# Side chains at the interface with a DUF2382 protein

A valine juts from a helix of the target, a DUF2382 domain-containing protein from Halobacteriales, beside a cluster of histidines and a charged patch. A 94-residue minibinder faces this site with its second and fourth helices. All structures and binding outcomes here are computed, and none is measured.

Target sequence: MSVESSDPTEISTVVVTAEDLTSALETNRTSGQHAVLRITPPFSGRMRARLHVELDEEYEQEPEPIHVEPRTLVADSLPPYPRPAETEDELRADPDREYTVERHHEYHASVVERWRQRVPDAVKSTATIETAAGPTDIEVSVLGRNTS

Starting binder: MSSLEKIKAFAKALKERGELPPFEELIKEVIRLLNELEEADEDDPAVLERLEELAEVFEFFLEFAEDFEDGFETFFFVKDKLQKLIKRRLEARQ

Each round makes one or more replacements in the incumbent, the best binder so far, and compares the two.

## Round 1

Does p.Phe72Leu retain, exceed or fall short of the starting design's predicted binding?

It exceeds it and becomes the incumbent. On binder helix 4, Phe72 rests against the target's Thr30, whereas leucine only brushes Glu26, Thr27 and Thr30. These lighter contacts do not explain the gain, but they suggest that this polar edge needs no aromatic ring.

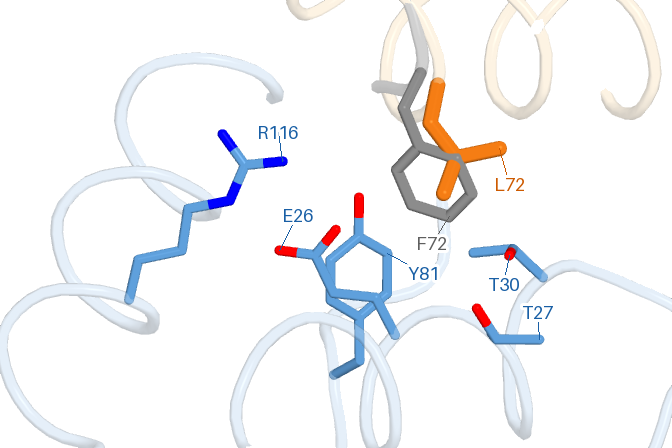
Close-up of p.Phe72Leu near target Glu26, Thr27 and Thr30, with the old side chain gray, the new one orange and target residues blue. In every panel, a dashed line is a polar contact in that particular model; the discussion ignores those that don't recur across predictions.

## Round 2

If only predicted gains earn a place, does p.Asn35Gln qualify?

It doesn't; modelled binding is about flat, and the incumbent stays. Both amides, on helix 2, lie against the target's Thr100 and Val101 and hydrogen-bond to the Val101 backbone, so the extra length seems tolerated. Elsewhere, binder Glu73 trades its salt bridge with Arg116 for contact with Ala109, and binder Glu38 leaves Val101.

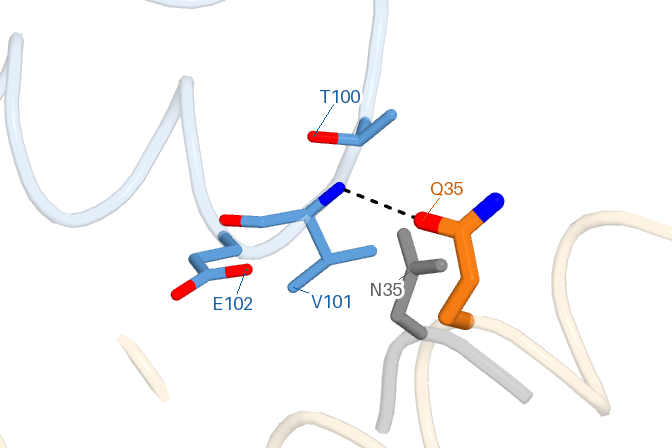
Close-up of p.Asn35Gln with target Thr100, Val101 and Glu102.

## Round 3

Which word fits the predicted binding of p.Phe77Ser, stronger or weaker?

Weaker, by far. Phe77, on helix 4, nestles among the target's Pro84, Val101, His104, His105 and His108. With serine, no reliable bound arrangement emerges, probably because a small hydroxyl side chain leaves this pocket empty.

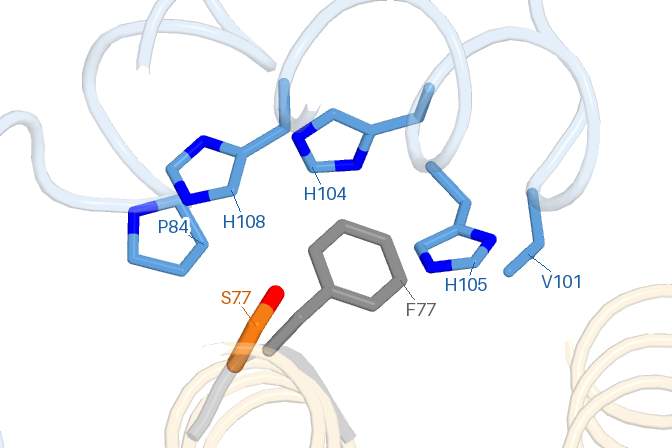
The p.Phe77Ser variant laid onto the earlier pose, with target Pro84, Val101, His104, His105 and His108.

## Round 4

Is p.Ile31His expected to match, beat or trail the incumbent?

It trails far behind. Ile31, on helix 2, covers the target's Val101, Glu102 and His105. The variant docks differently, with His31 against target Gln33 and Val53. A polar, flat ring apparently cannot stand in for the branched hydrocarbon.

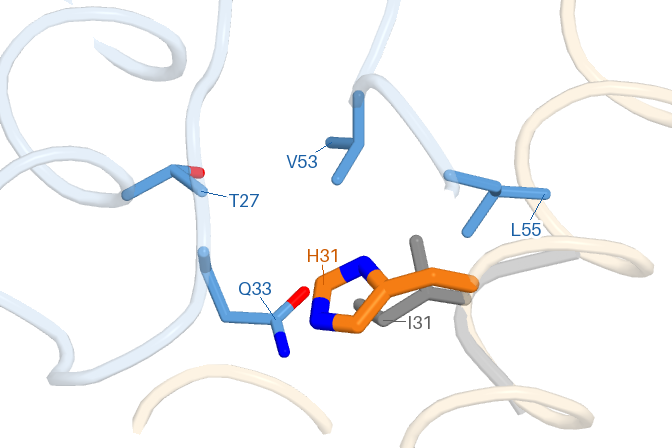
Close-up of p.Ile31His with target Gln33 and Val53, the old binder laid onto the new pose.

## Round 5

With room only for improvements, does p.Glu73Met make the cut?

It does; predicted binding rises, and it becomes the incumbent. Glu73, on helix 4, forms a salt bridge with the target's Arg116, while methionine lies along His108, Ala109 and Val112. Binder Asp70 now pairs with Arg116, though it also nears the like-charged Glu26. The flexible, nonpolar chain probably adds buried surface while its neighbour supplies the charge pair.

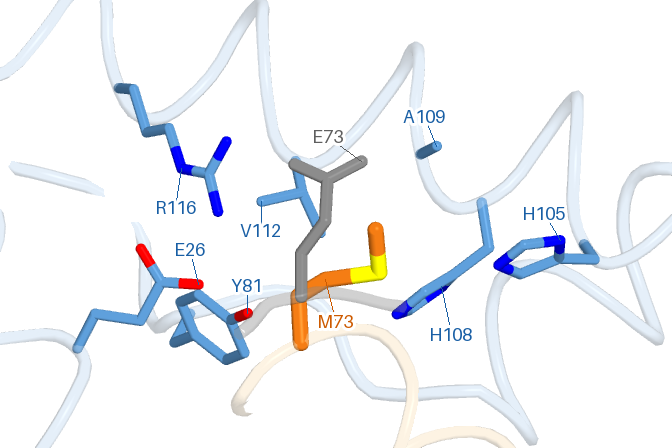
Close-up of p.Glu73Met with target His108, Ala109, Val112 and Arg116.

## Round 6

Stronger or weaker: what is the prediction for p.Phe77Met?

Much weaker. The ring's contacts with the target's Pro84, Val101 and histidines give way to a complex that cannot be modelled with confidence. Methionine is sizeable and nonpolar, so greasiness alone seems insufficient here.

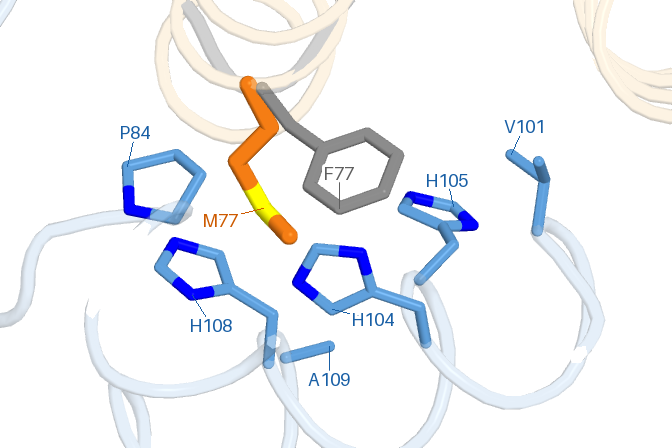
The p.Phe77Met variant laid onto the earlier pose, with target Pro84, Val101 and His105.

## Round 7

Does p.Phe77Val keep, surpass or fall below the incumbent's computed binding?

It falls far below, with no dependable placement on the target. Short, branched valine presumably cannot span the space from Pro84 to the histidines as phenylalanine does.

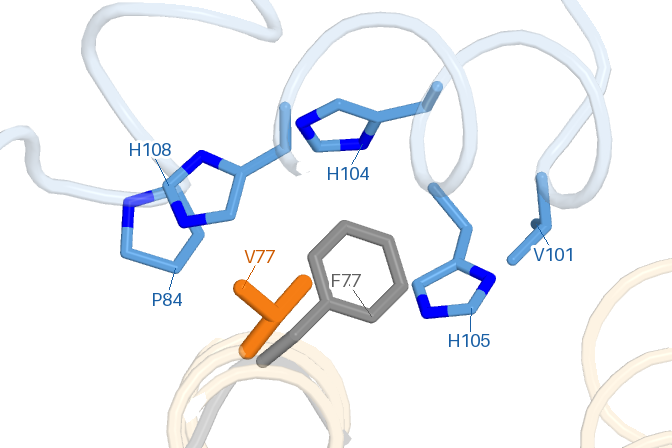
The p.Phe77Val variant laid onto the earlier pose, with target Pro84, His104 and His108.

## Round 8

Would p.Asn35Trp survive a selection for better predicted binding?

It wouldn't; the prediction drops sharply. Tryptophan merely grazes the target's Val101, giving up asparagine's backbone hydrogen bond and its contact with Thr100. Binder Glu38 also loses Tyr99 and Val101, and Asp70 moves away from Glu26. The bulky indole seems to fit poorly where either slim amide sits comfortably.

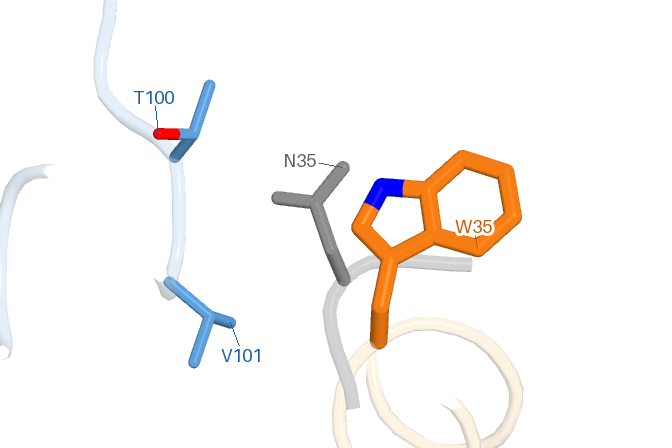
Close-up of p.Asn35Trp with target Thr100 and Val101.

## Round 9

Is p.Glu38Val/p.Met73Leu/p.Phe76Glu predicted to be stronger or weaker?

Far weaker, and no trustworthy complex appears. In the incumbent, Glu38 on helix 2 pairs with the target's Arg92 and touches Tyr99 and Val101. Met73 covers the patch around Ala109, and Phe76 on helix 4 meets Thr30, Tyr81 and Pro84. A lost salt bridge, a reshaped side chain and a charge in place of a ring could each contribute.

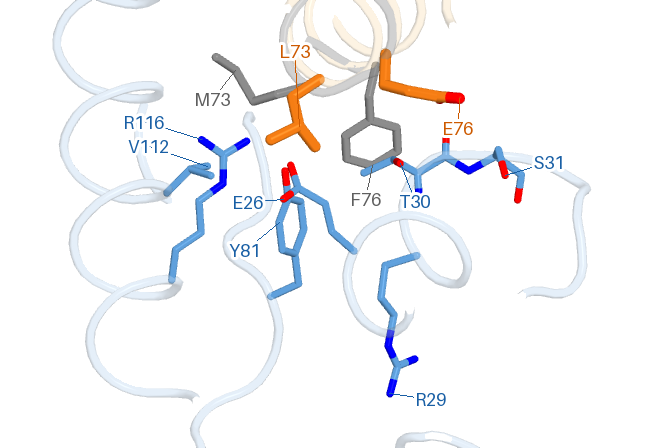
The p.Met73Leu/p.Phe76Glu replacements laid onto the earlier pose, with target Thr30, Tyr81 and Val112.

## Round 10

Does p.Phe76Leu equal, outdo or lag the incumbent in modelled binding?

It lags badly. Leucine keeps the target's Thr30 but misses Tyr81 and Pro84, and binder Asn35 slips off Thr100. Phenylalanine's reach and flat face, well suited to tyrosine and proline rings, probably matter here.

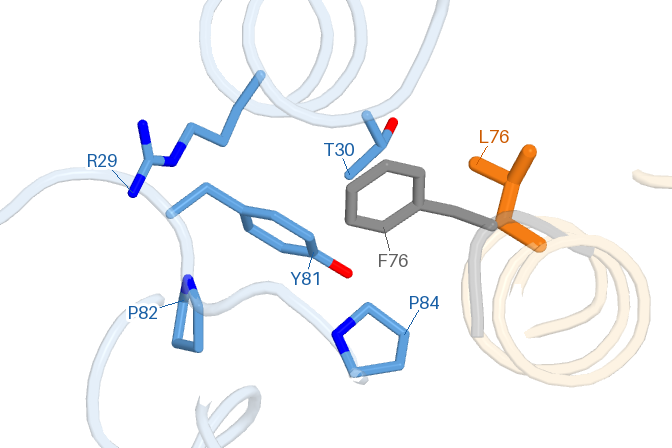
Close-up of p.Phe76Leu with target Thr30, Tyr81 and Pro84.

## Round 11

If a variant must improve the prediction to stay, does p.Leu34Tyr stay?

No; expected binding falls steeply. Leu34, on helix 2, sits against the target's Val101, while the tyrosine variant finds no convincing docked position. A longer, rigid ring may crowd this close nonpolar contact.

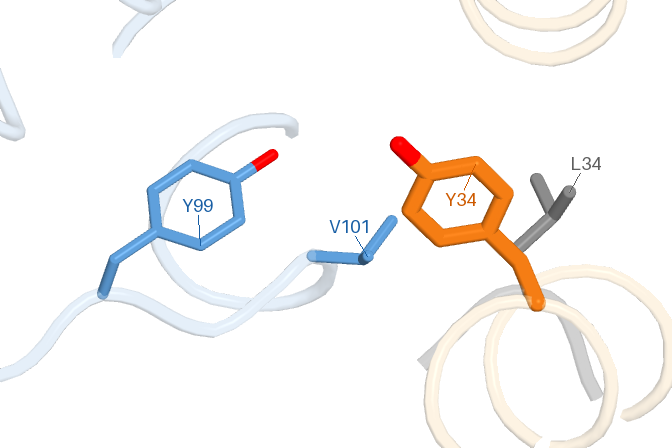
The p.Leu34Tyr variant laid onto the earlier pose, with target Tyr99 and Val101.

## Round 12

Which describes the computed binding of p.Phe77Asn, stronger or weaker?

Weaker, by a wide margin. As with serine, methionine and valine, the model cannot settle on a complex. Polar and nonpolar substitutes fare alike, suggesting that the target's histidine-lined pocket depends on a broad aromatic ring.

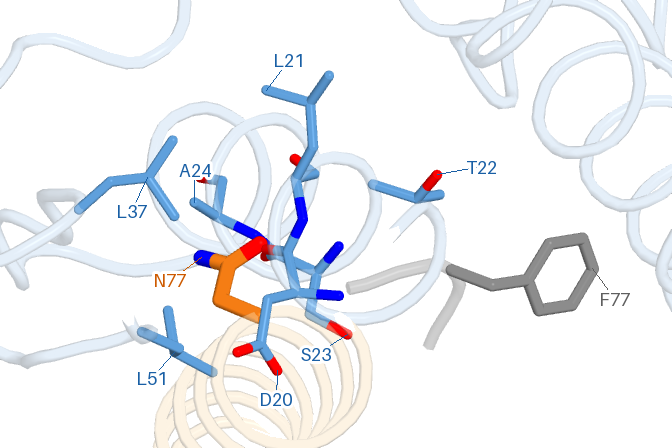
The p.Phe77Asn variant laid onto the earlier pose, with target Asp20, Leu21, Leu37 and Leu51.

## Round 13

Does p.Asn35Gln/p.Leu72Ala/p.Lys84Arg retain, exceed or fall short of the incumbent's predicted binding?

It exceeds it, and all three replacements carry forward. Gln35 preserves asparagine's contacts, including the backbone hydrogen bond. Leu72 touches the target's Thr27 in the incumbent, whereas alanine has no consistent partner. On helix 4, Arg84 keeps lysine's salt bridge with target Glu88 and also leans on Ala85. Elsewhere, binder Glu38 leaves Val101 and Asp70 leaves the like-charged Glu26. Added contact and eased repulsion may help, but no single replacement can be credited, and p.Asn35Gln alone is about neutral in round 2.

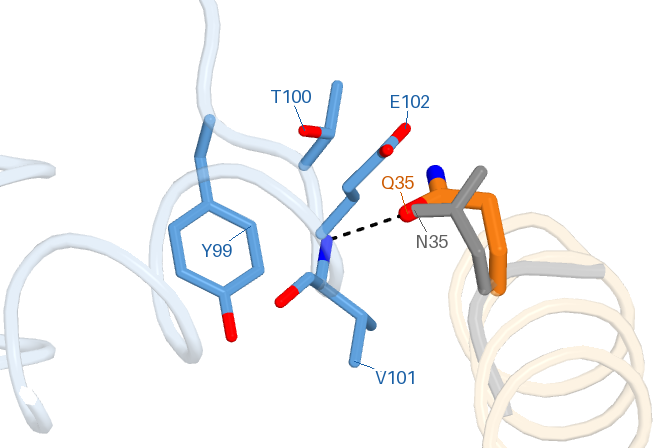
Close-up of p.Asn35Gln with target Tyr99, Thr100 and Val101.

## Round 14

On a budget that covers only predicted gains, is p.Asp80Met worth keeping?

It isn't; modelled binding plunges. Asp80, on helix 4, rests on the target's Pro84. The variant binds in another orientation, with Met80 on His108, Ala109 and Val112, the patch Met73 occupies in the incumbent. A second methionine may compete for that surface.

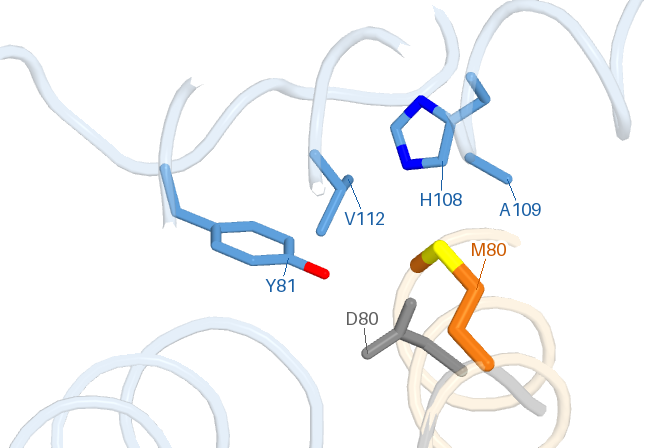
Close-up of p.Asp80Met with target His108, Ala109 and Val112, the old binder laid onto the new pose.

## Round 15

Stronger or weaker: how is p.Leu34Pro/p.Glu66Arg/p.Phe76Asn expected to bind?

Much weaker. Position 34 loses the target's Val101, position 66 on helix 3 loses its hydrogen bond to Gln33, and position 76 retains only Thr30. Binder Gln35 also lets go of Thr100 and Val101, although Arg32 gains a salt bridge with target Glu102 and Met73 reaches His105. Proline may distort helix 2, but its effect cannot be separated from the others.

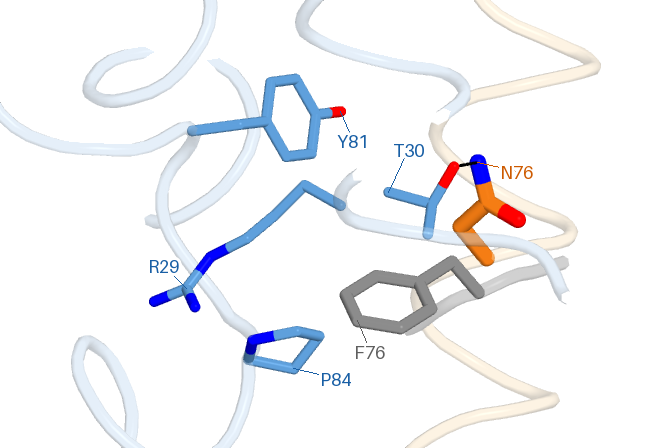
Close-up of p.Phe76Asn with target Thr30, Tyr81 and Pro84.

## Round 16

Is p.Glu38Arg/p.Phe76Ile/p.Arg84Ser predicted to match, beat or trail the incumbent?

It trails. Arg38 touches the target's Tyr99 and escapes glutamate's repulsion with Glu88, but faces Arg92 with a like charge instead of a salt bridge. Ile76 reaches only Thr30, and Ser84 gives up Ala85 and Glu88. Binder Lys81 moves away from the like-charged Arg92. Lost charge pairs and reduced packing probably share the responsibility.

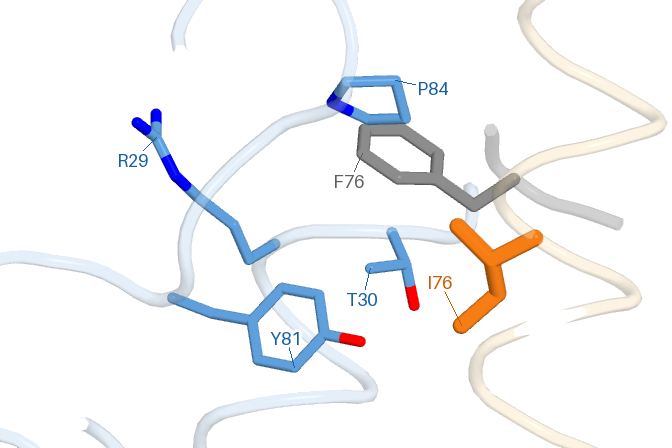
Close-up of p.Phe76Ile with target Thr30, Tyr81 and Pro84.

## What this target asks of a binder

The best design comes from round 13 and differs from the start by p.Asn35Gln/p.Phe72Ala/p.Glu73Met/p.Lys84Arg. Its interface is modelled with confidence, and its predicted binding is far better.

Final binder: MSSLEKIKAFAKALKERGELPPFEELIKEVIRLLQELEEADEDDPAVLERLEELAEVFEFFLEFAEDFEDGAMTFFFVKDKLQRLIKRRLEARQ

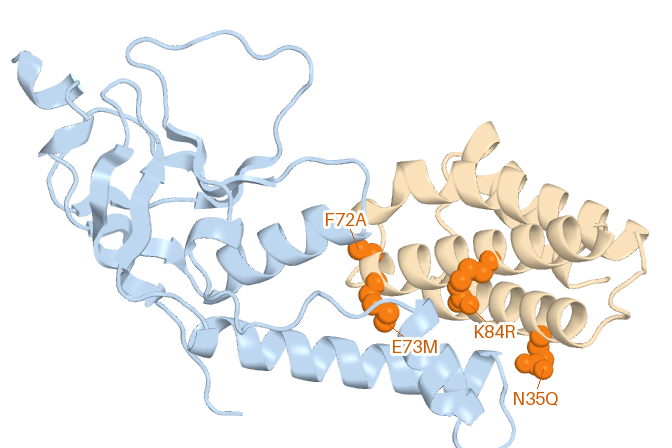
The whole final complex, with the target pale blue, the binder pale orange and side chains that differ from the start as orange spheres.

The predictions favor two phenylalanines on binder helix 4: Phe77 among the target's Pro84, Val101 and histidines, and Phe76 against Thr30, Tyr81 and Pro84. Beside them, they favor methionine at 73 on the Ala109 patch, while position 72 can be small. On helix 2, they favor aliphatic Ile31 and Leu34 around target Val101, and an amide at 35 that bonds to its backbone.

At the rim, the preferred design pairs binder Glu38 with target Arg92, and binder Lys81 and Arg84 with target Glu88. Binder Thr74 hydrogen-bonds to His105, and Glu66 to Gln33. None of these residues is varied alone, so their individual worth is less certain.

The predictions argue against removing either phenylalanine ring, putting bulky or polar rings at 31, 34 or 35, and placing methionine at 80, where the short aspartate goes with the preferred pose.